# Side-chain substitutions in a minibinder for an Erwiniaceae immunity protein

The target is immunity protein 50 of a polymorphic toxin system from Erwiniaceae: MNLIDLISYNNFLKKIFPDGIESNVLIGKLSLELGGRLALNIHTKQKPAFEIAKWGKWGVDYNVIVIHALGGKGDIVNIKKWSKIEYAHLSINKNGSVYDLQQTGLHHELFFSVDILTFQNCTTYLEQEDIL

The starting design is an 81-residue minibinder: NLTPRERWIQMGQDLANEKVKSLLEGMTEAEREEYVLDHNEEFEDTAEAYAAEQFGGDSLSKPFATFMNAFSNRIYELVED

Modelled complex:
Amino acid sequence: MNLIDLISYNNFLKKIFPDGIESNVLIGKLSLELGGRLALNIHTKQKPAFEIAKWGKWGVDYNVIVIHALGGKGDIVNIKKWSKIEYAHLSINKNGSVYDLQQTGLHHELFFSVDILTFQNCTTYLEQEDIL
Amino acid sequence: NLTPRERWIQMGQDLANEKVKSLLEGMTEAEREEYVLDHNEEFEDTAEAYAAEQFGGDSLSKPFATFMNAFSNRIYELVED
Repeated sequence: MNLIDLISYNNFLKKIFPDGIESNVLIGKLSLELGGRLALNIHTKQKPAFEIAKWGKWGVDYNVIVIHALGGKGDIVNIKKWSKIEYAHLSINKNGSVYDLQQTGLHHELFFSVDILTFQNCTTYLEQEDIL
Repeated sequence: NLTPRERWIQMGQDLANEKVKSLLEGMTEAEREEYVLDHNEEFEDTAEAYAAEQFGGDSLSKPFATFMNAFSNRIYELVED
């Protein structure tokens, strides 16, 4: 199951990622709110299929797209070593009426559930490559 | 008579037609796609403001979400029509 298929209000995302979002992503923000609500920022280094004028040129002005999403019914959250969070494979599995999102990096573990994610917007930035 | 859900869908489609359809007239399909993608955030902000006024500020509520999906689906239909 692709991440886009879990996200409601996803027409923009389907246009810029017509083959879906690659699973190697960074979870840059997970905010827990009352009533089982959560806010989620997903960073991807995947090149979009279109140039978006306000983002500028891929590889020159930006090389990371941050997808901002909101979720509901986040009843289960388990996080280990959040300070070590990194790009890793994000697994999505249906579990009854919810979806379980899981990521295990070299040092961190992340698990949370949602019944829905809803697309909010994208932001972009340029990550400078380390010299080595 | 429309159900509440059908009414929310109709409101989303109506707003998209009102705010976007005439802007795309006279454009090729490629031009429409570029325009809609470049202005996506502006269209979303317009629809979210309308939805908040009509349904309240909870973007996860059924009327809000149903309206926003209908608005978006209609915009992207207008690209390819």

The site on the target combines a loop and helix carrying Y9, N11, F12 and K15, a stretch from F50 to K54, and strands carrying R37, L70 and residues 116 to 122. The binder meets it with helix 2, helix 3 and the loop between them.

Every structure and binding effect described here is computed, not measured. Each variant is made from the reference, meaning the best design so far, and is compared with it.

## The two helices and their connecting loop

True or false: Y76L is predicted to cost the binder some of its binding? True, a great deal of it. In the starting design, Y76 on helix 3 rests against the target's N11 and K15, while the leucine variant has no reliable docking position. Leucine is shorter and lacks a flat ring, so it may be unable to cover both residues.

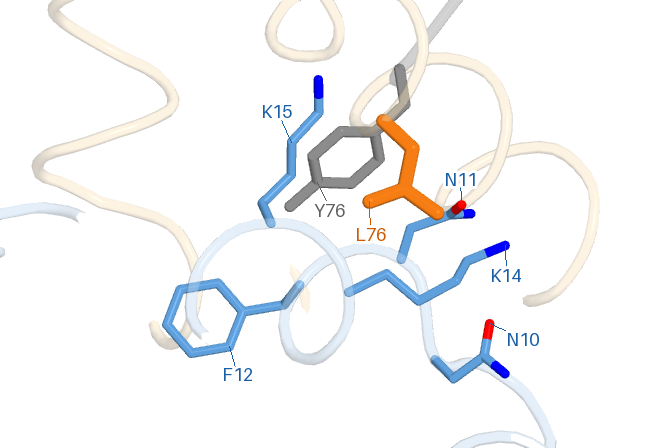
Y76L is laid onto the reference pose, with the old side chain in gray, the new one in orange and target residues, including N11 and K15, in blue. These views use one predicted model apiece and draw its polar contacts as dashes; the text counts only contacts that most of the models share.

True or false: the N40F variant would outperform the reference in predicted binding? False, it would fall far short. N40 on binder helix 2 lies against the target's F12, and with phenylalanine there the binder cannot be placed with confidence. Pairing two aromatic rings is often favorable, but this spot may lack room for a second ring.

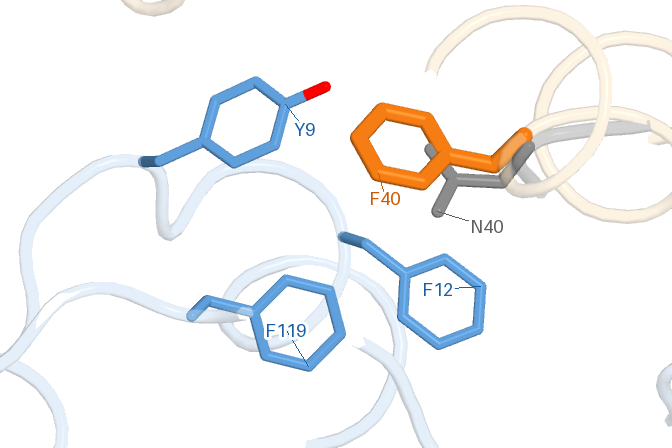
N40F is overlaid on the reference pose beside target Y9, F12 and F119.

What is the call on L37H: keep, cut or indifferent? Cut; predicted binding worsens sharply. The binder's L37, on helix 2, nestles among the target's F12, K15 and F50, whereas histidine leaves the complex uncertain. Two phenyl rings and a lysine's carbon chain make a greasy setting that probably suits a polar ring poorly.

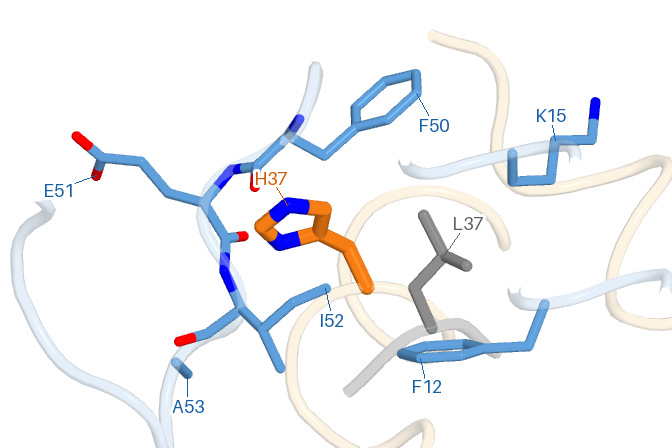
L37H is superimposed on the reference pose among target F12, K15 and F50.

Does S59Y give the target a stronger predicted partner than the reference? No, a weaker one. S59, in the binder's loop, only grazes the target's L70, and the tyrosine variant finds no dependable binding arrangement. So slight a contact does not explain the loss.

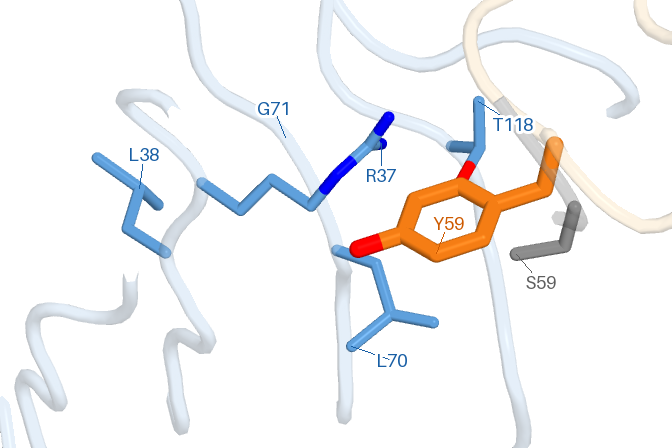
S59Y is shown with target R37, L70 and T118.

Is S72L expected to enhance or reduce affinity? It is expected to reduce it greatly. S72 on binder helix 3 touches the target's Y9 and hydrogen-bonds to its N11. No convincing complex emerges with leucine, which adds bulk and has no hydroxyl to make that bond.

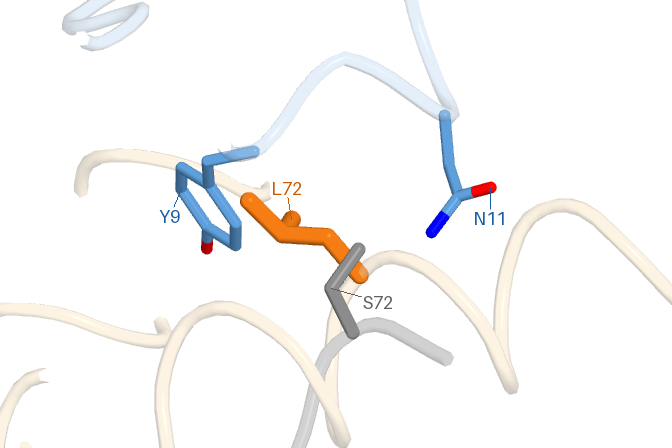
S72L is laid onto the reference pose next to target Y9 and N11.

True or false: E44I would cost the binder some predicted binding? True, and the loss is large. E44 on binder helix 2 leans on the target's Y9, while the isoleucine variant's placement is unresolved. An aromatic neighbor on the target does not guarantee that a hydrophobic side chain will help.

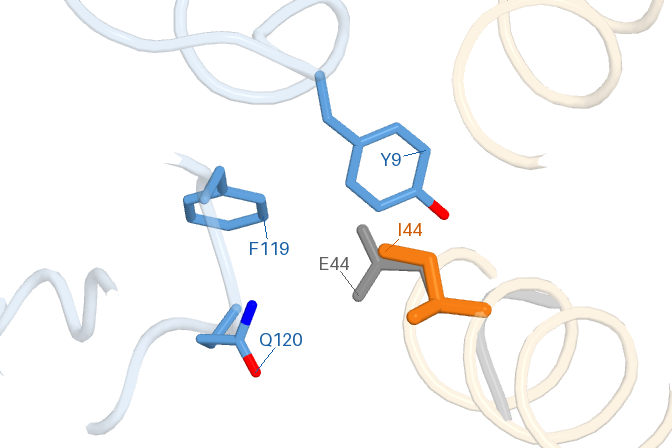
E44I is overlaid on the reference pose near target Y9, F119 and Q120.

True or false: the S72I variant is predicted to bind better than the reference? False, it does far worse. The binder gives up the serine that meets target Y9 and N11, and its docking again becomes unreliable. Since leucine and isoleucine fare alike, the position seems to need small size, a hydrogen-bonding group or both.

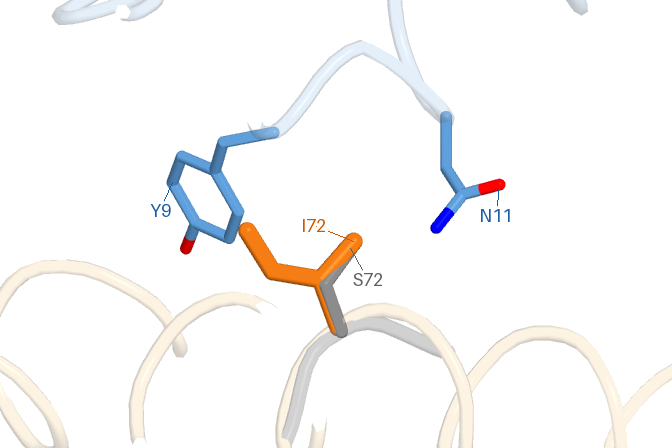
S72I is set on the reference pose with target Y9 and N11.

Should E44D be kept, cut or treated with indifference? Cut; modelled binding drops steeply. Aspartate keeps the charge of the binder glutamate that touches target Y9, yet yields no trustworthy complex. Negative charge alone is apparently not enough. Both aspartate and isoleucine are shorter than glutamate and less favorable in a helix, and either property might matter.

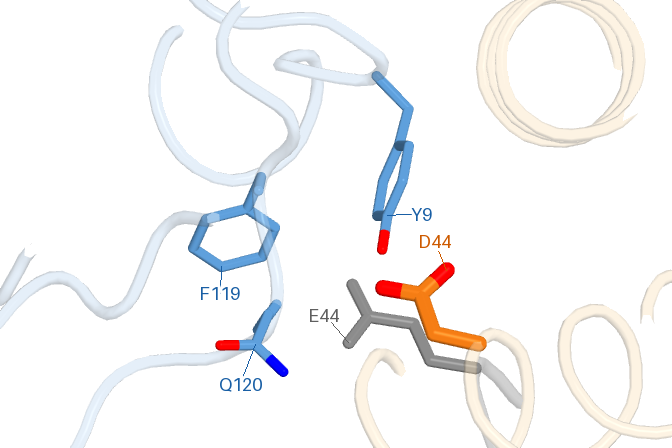
E44D appears alongside target Y9, F119 and Q120.

Could you check whether D58P makes a stronger predicted partner for the target? It makes a much weaker one. D58, in the binder's loop, forms a salt bridge with the target's R37, and the proline variant has no well-defined position on the target. Proline removes the charge and restricts the backbone, and this variant cannot separate the two effects.

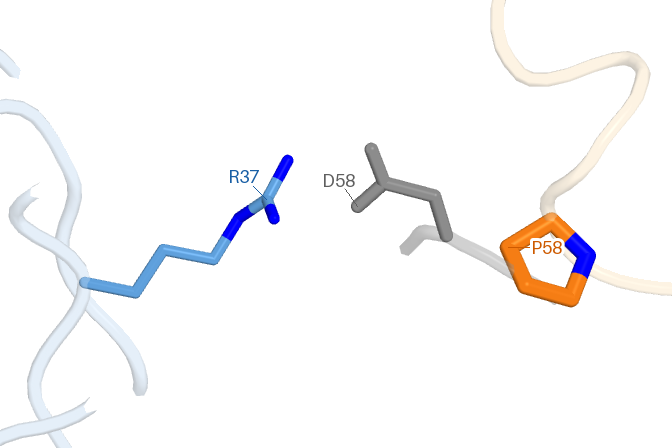
D58P is superimposed on the reference pose by target R37.

Is N73Y expected to raise affinity or lower it? It is expected to lower it substantially. N73 on binder helix 3 hydrogen-bonds to the target's N11, but with tyrosine the binding mode is in doubt. Tyrosine can also form hydrogen bonds, though its hydroxyl probably sits too far out to replace the compact amide.

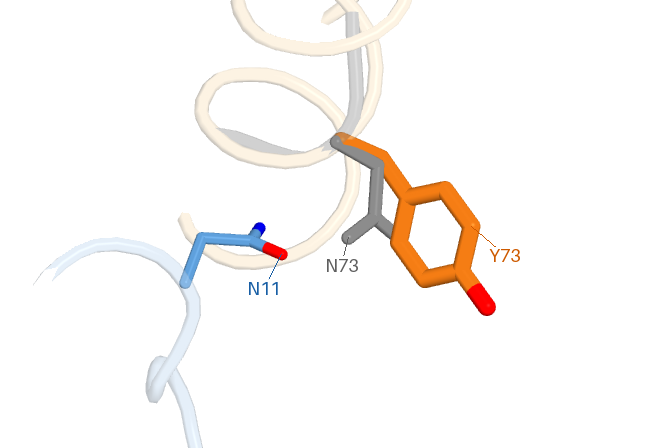
N73Y is laid onto the reference pose beside target N11.

True or false: L37I is predicted to sacrifice some binding? True, binding falls heavily. The binder's leucine fits against target F12, K15 and F50, while its isomer gives no credible pose. The two are similarly hydrophobic, which suggests that shape matters here, as isoleucine branches closer to the backbone. The starting design remains the reference.

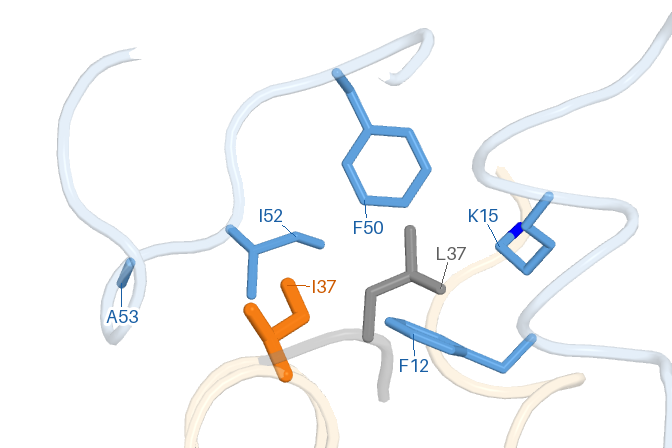
L37I is shown among target F12, K15 and F50.

## Facing the target's strand at residues 116 to 122

True or false: the E48R variant would outperform the reference in modelled binding? True, by a wide margin, and it becomes the reference. E48 on binder helix 2 has no consistent contact with the target. Arginine packs against the target's Q120 and hydrogen-bonds to its backbone, plausibly because it is longer and can donate hydrogen bonds to a strand's carbonyl oxygens, which glutamate cannot.

Elsewhere, binder E41 gains packing and a hydrogen bond with target N121, while binder E44 and S72 stop packing against target Y9. Those Y9 contacts are therefore unlikely to be the whole explanation for the earlier losses at positions 44 and 72.

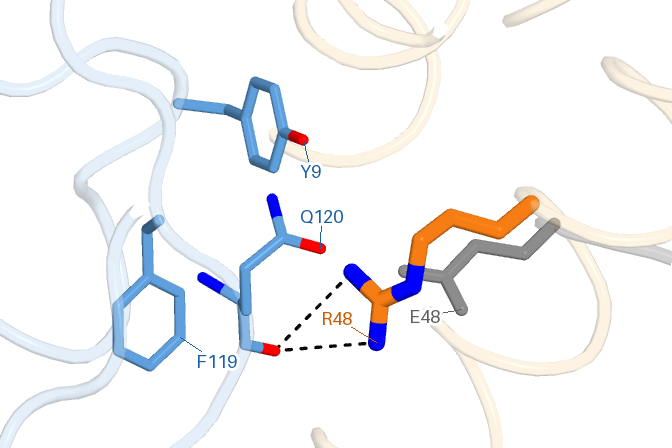
E48R is shown with target Y9, F119 and Q120.

What is the verdict on A65V: keep, cut or indifferent? Keep; predicted binding improves greatly, and E48R/A65V is now the reference. A65 on binder helix 3 only brushes the target's Y9, whereas valine packs against the target's I116. Its two extra methyl groups probably fill a hydrophobic gap that alanine leaves open. Binder N69 also regains a hydrogen bond to the backbone of target Y9, one seen in the starting design.

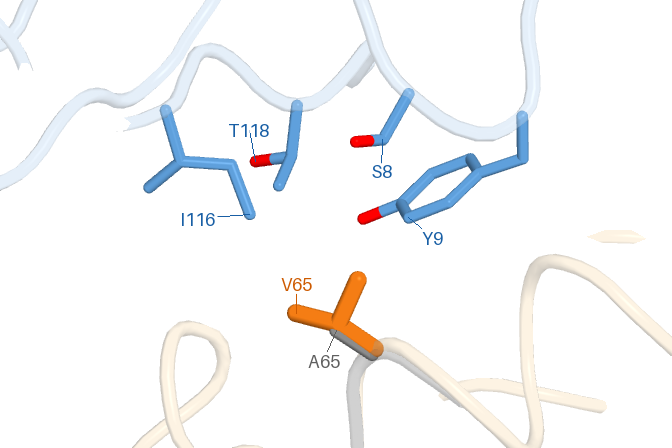
A65V appears with target S8, Y9, I116 and T118.

## Along the contact faces of helices 2 and 3

Does D38N offer the target a stronger predicted partner than the reference? No, a roughly equivalent one, so aspartate stays. D38 on binder helix 2 packs against the target's A53 and hydrogen-bonds to its backbone. Asparagine keeps the bond without the packing, suggesting that neither that packing nor the negative charge is essential.

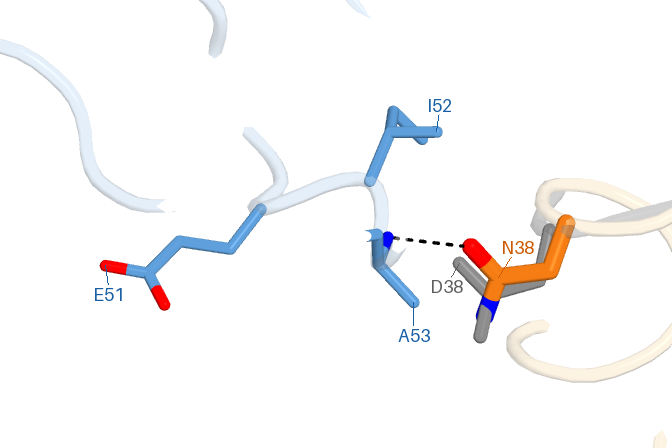
D38N is shown beside target E51, I52 and A53.

Is L37F expected to strengthen or weaken binding? It is expected to weaken it severely. Like leucine, phenylalanine touches target F12, K15 and F50. However, binder E33 loses its packing against target F50, and binder D38 its packing against target A53. Binder R48 also loses a hydrogen bond that it makes to the backbone of target F119 in the current reference. The larger ring may wedge helix 2 out of place.

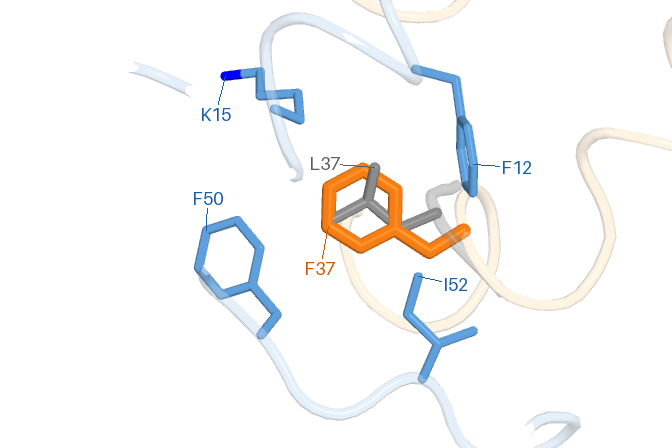
L37F is drawn among target F12, K15, F50 and I52.

True or false: M68V would cost the binder some computed affinity? True, a large amount. M68 on binder helix 3 lies against the target's Y9, and so does valine, with no changes elsewhere. The contacts do not explain the drop, although a short, branched side chain may fit the ring less closely than flexible methionine.

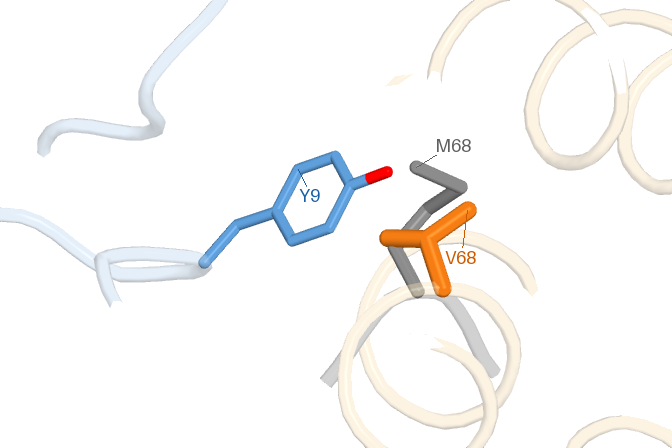
M68V is shown next to target Y9.

True or false: the N40V variant would beat the reference in predicted binding? False, it would trail far behind. Valine preserves asparagine's contact with the target's F12, but binder D38 no longer packs against target A53. Since both a small and a large hydrophobic replacement do badly, crowding alone is an unlikely explanation. Asparagine's polarity or particular shape may be what counts.

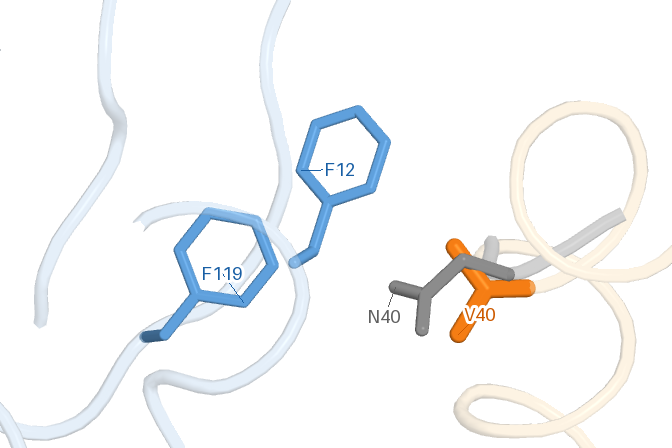
N40V appears with target F12 and F119.

And the call on R48T: keep, cut or indifferent? Cut; predicted binding worsens. The binder's R48 hydrogen-bonds to the backbone of target F119 and Q120 and packs against Q120, while threonine makes no lasting contact. Binder E41 also loses its hold on target N121, reversing the gain that came with arginine. Threonine can donate a hydrogen bond but is presumably too short to reach the strand.

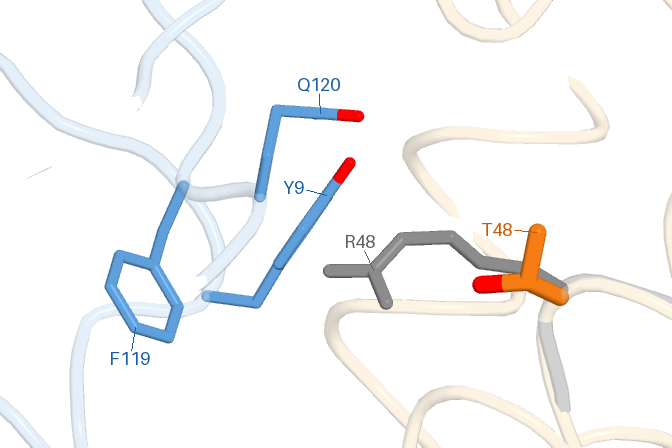
R48T is drawn near target Y9, F119 and Q120.

Could you check whether M68F gives the target a stronger modelled partner than the reference? It gives a far weaker one. Phenylalanine retains methionine's contact with target Y9, but binder E41 loses its hydrogen bond and packing with target N121, and binder L60 comes away from target T118. Taken with the valine result, this suggests that methionine's slender, adaptable shape matters more than simply touching Y9.

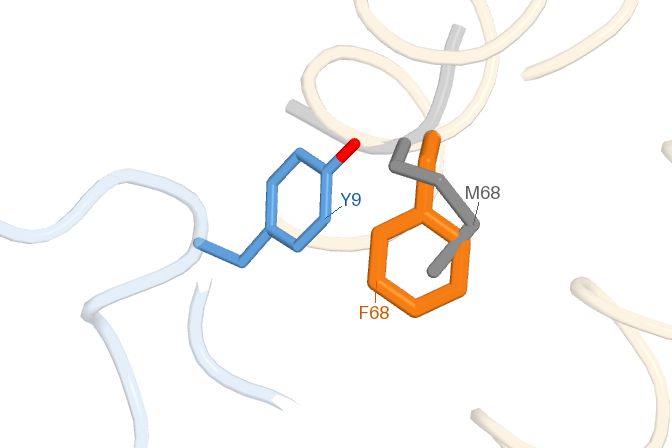
M68F is shown beside target Y9.

## The whole interface

The best design overall is E48R/A65V, which has a confidently modelled interface and is predicted to bind far better than the start.

Its sequence is: NLTPRERWIQMGQDLANEKVKSLLEGMTEAEREEYVLDHNEEFEDTARAYAAEQFGGDSLSKPFVTFMNAFSNRIYELVED

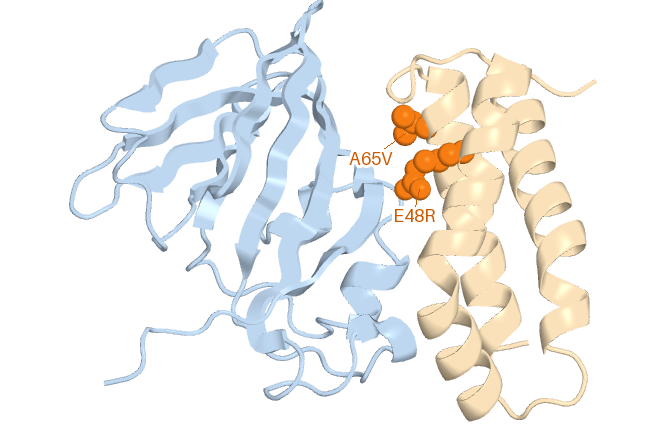
The whole final complex shows the target in pale blue and the binder in pale orange, with the E48R/A65V side chains as orange spheres.

Along the target's strand, the predictions favor a long hydrogen-bond donor at binder position 48, where arginine reaches the backbone of F119 and Q120. They also favor a compact hydrophobic side chain at binder position 65, where valine meets target I116. Against the target's aromatic residues, they favor specific shapes: binder L37 against F12 and F50, N40 against F12, and M68 against Y9. Around target N11, they favor the binder's small, polar S72 and N73 together with the ring of Y76.

The favored design also keeps salt bridges from binder E33, E41 and D58 to target K15, K54 and R37, respectively, though only the last is probed by a substitution. Binder position 38 accepts either aspartate or asparagine for its hydrogen bond to the target backbone. Binder E44 and S59 are preferred over the replacements tried, for reasons the contacts leave unclear.

The predictions argue against putting proline at binder position 58, exchanging the binder's small polar contacts for hydrophobic or aromatic ones, and treating hydrophobic side chains as interchangeable at its positions 37, 68 and 76.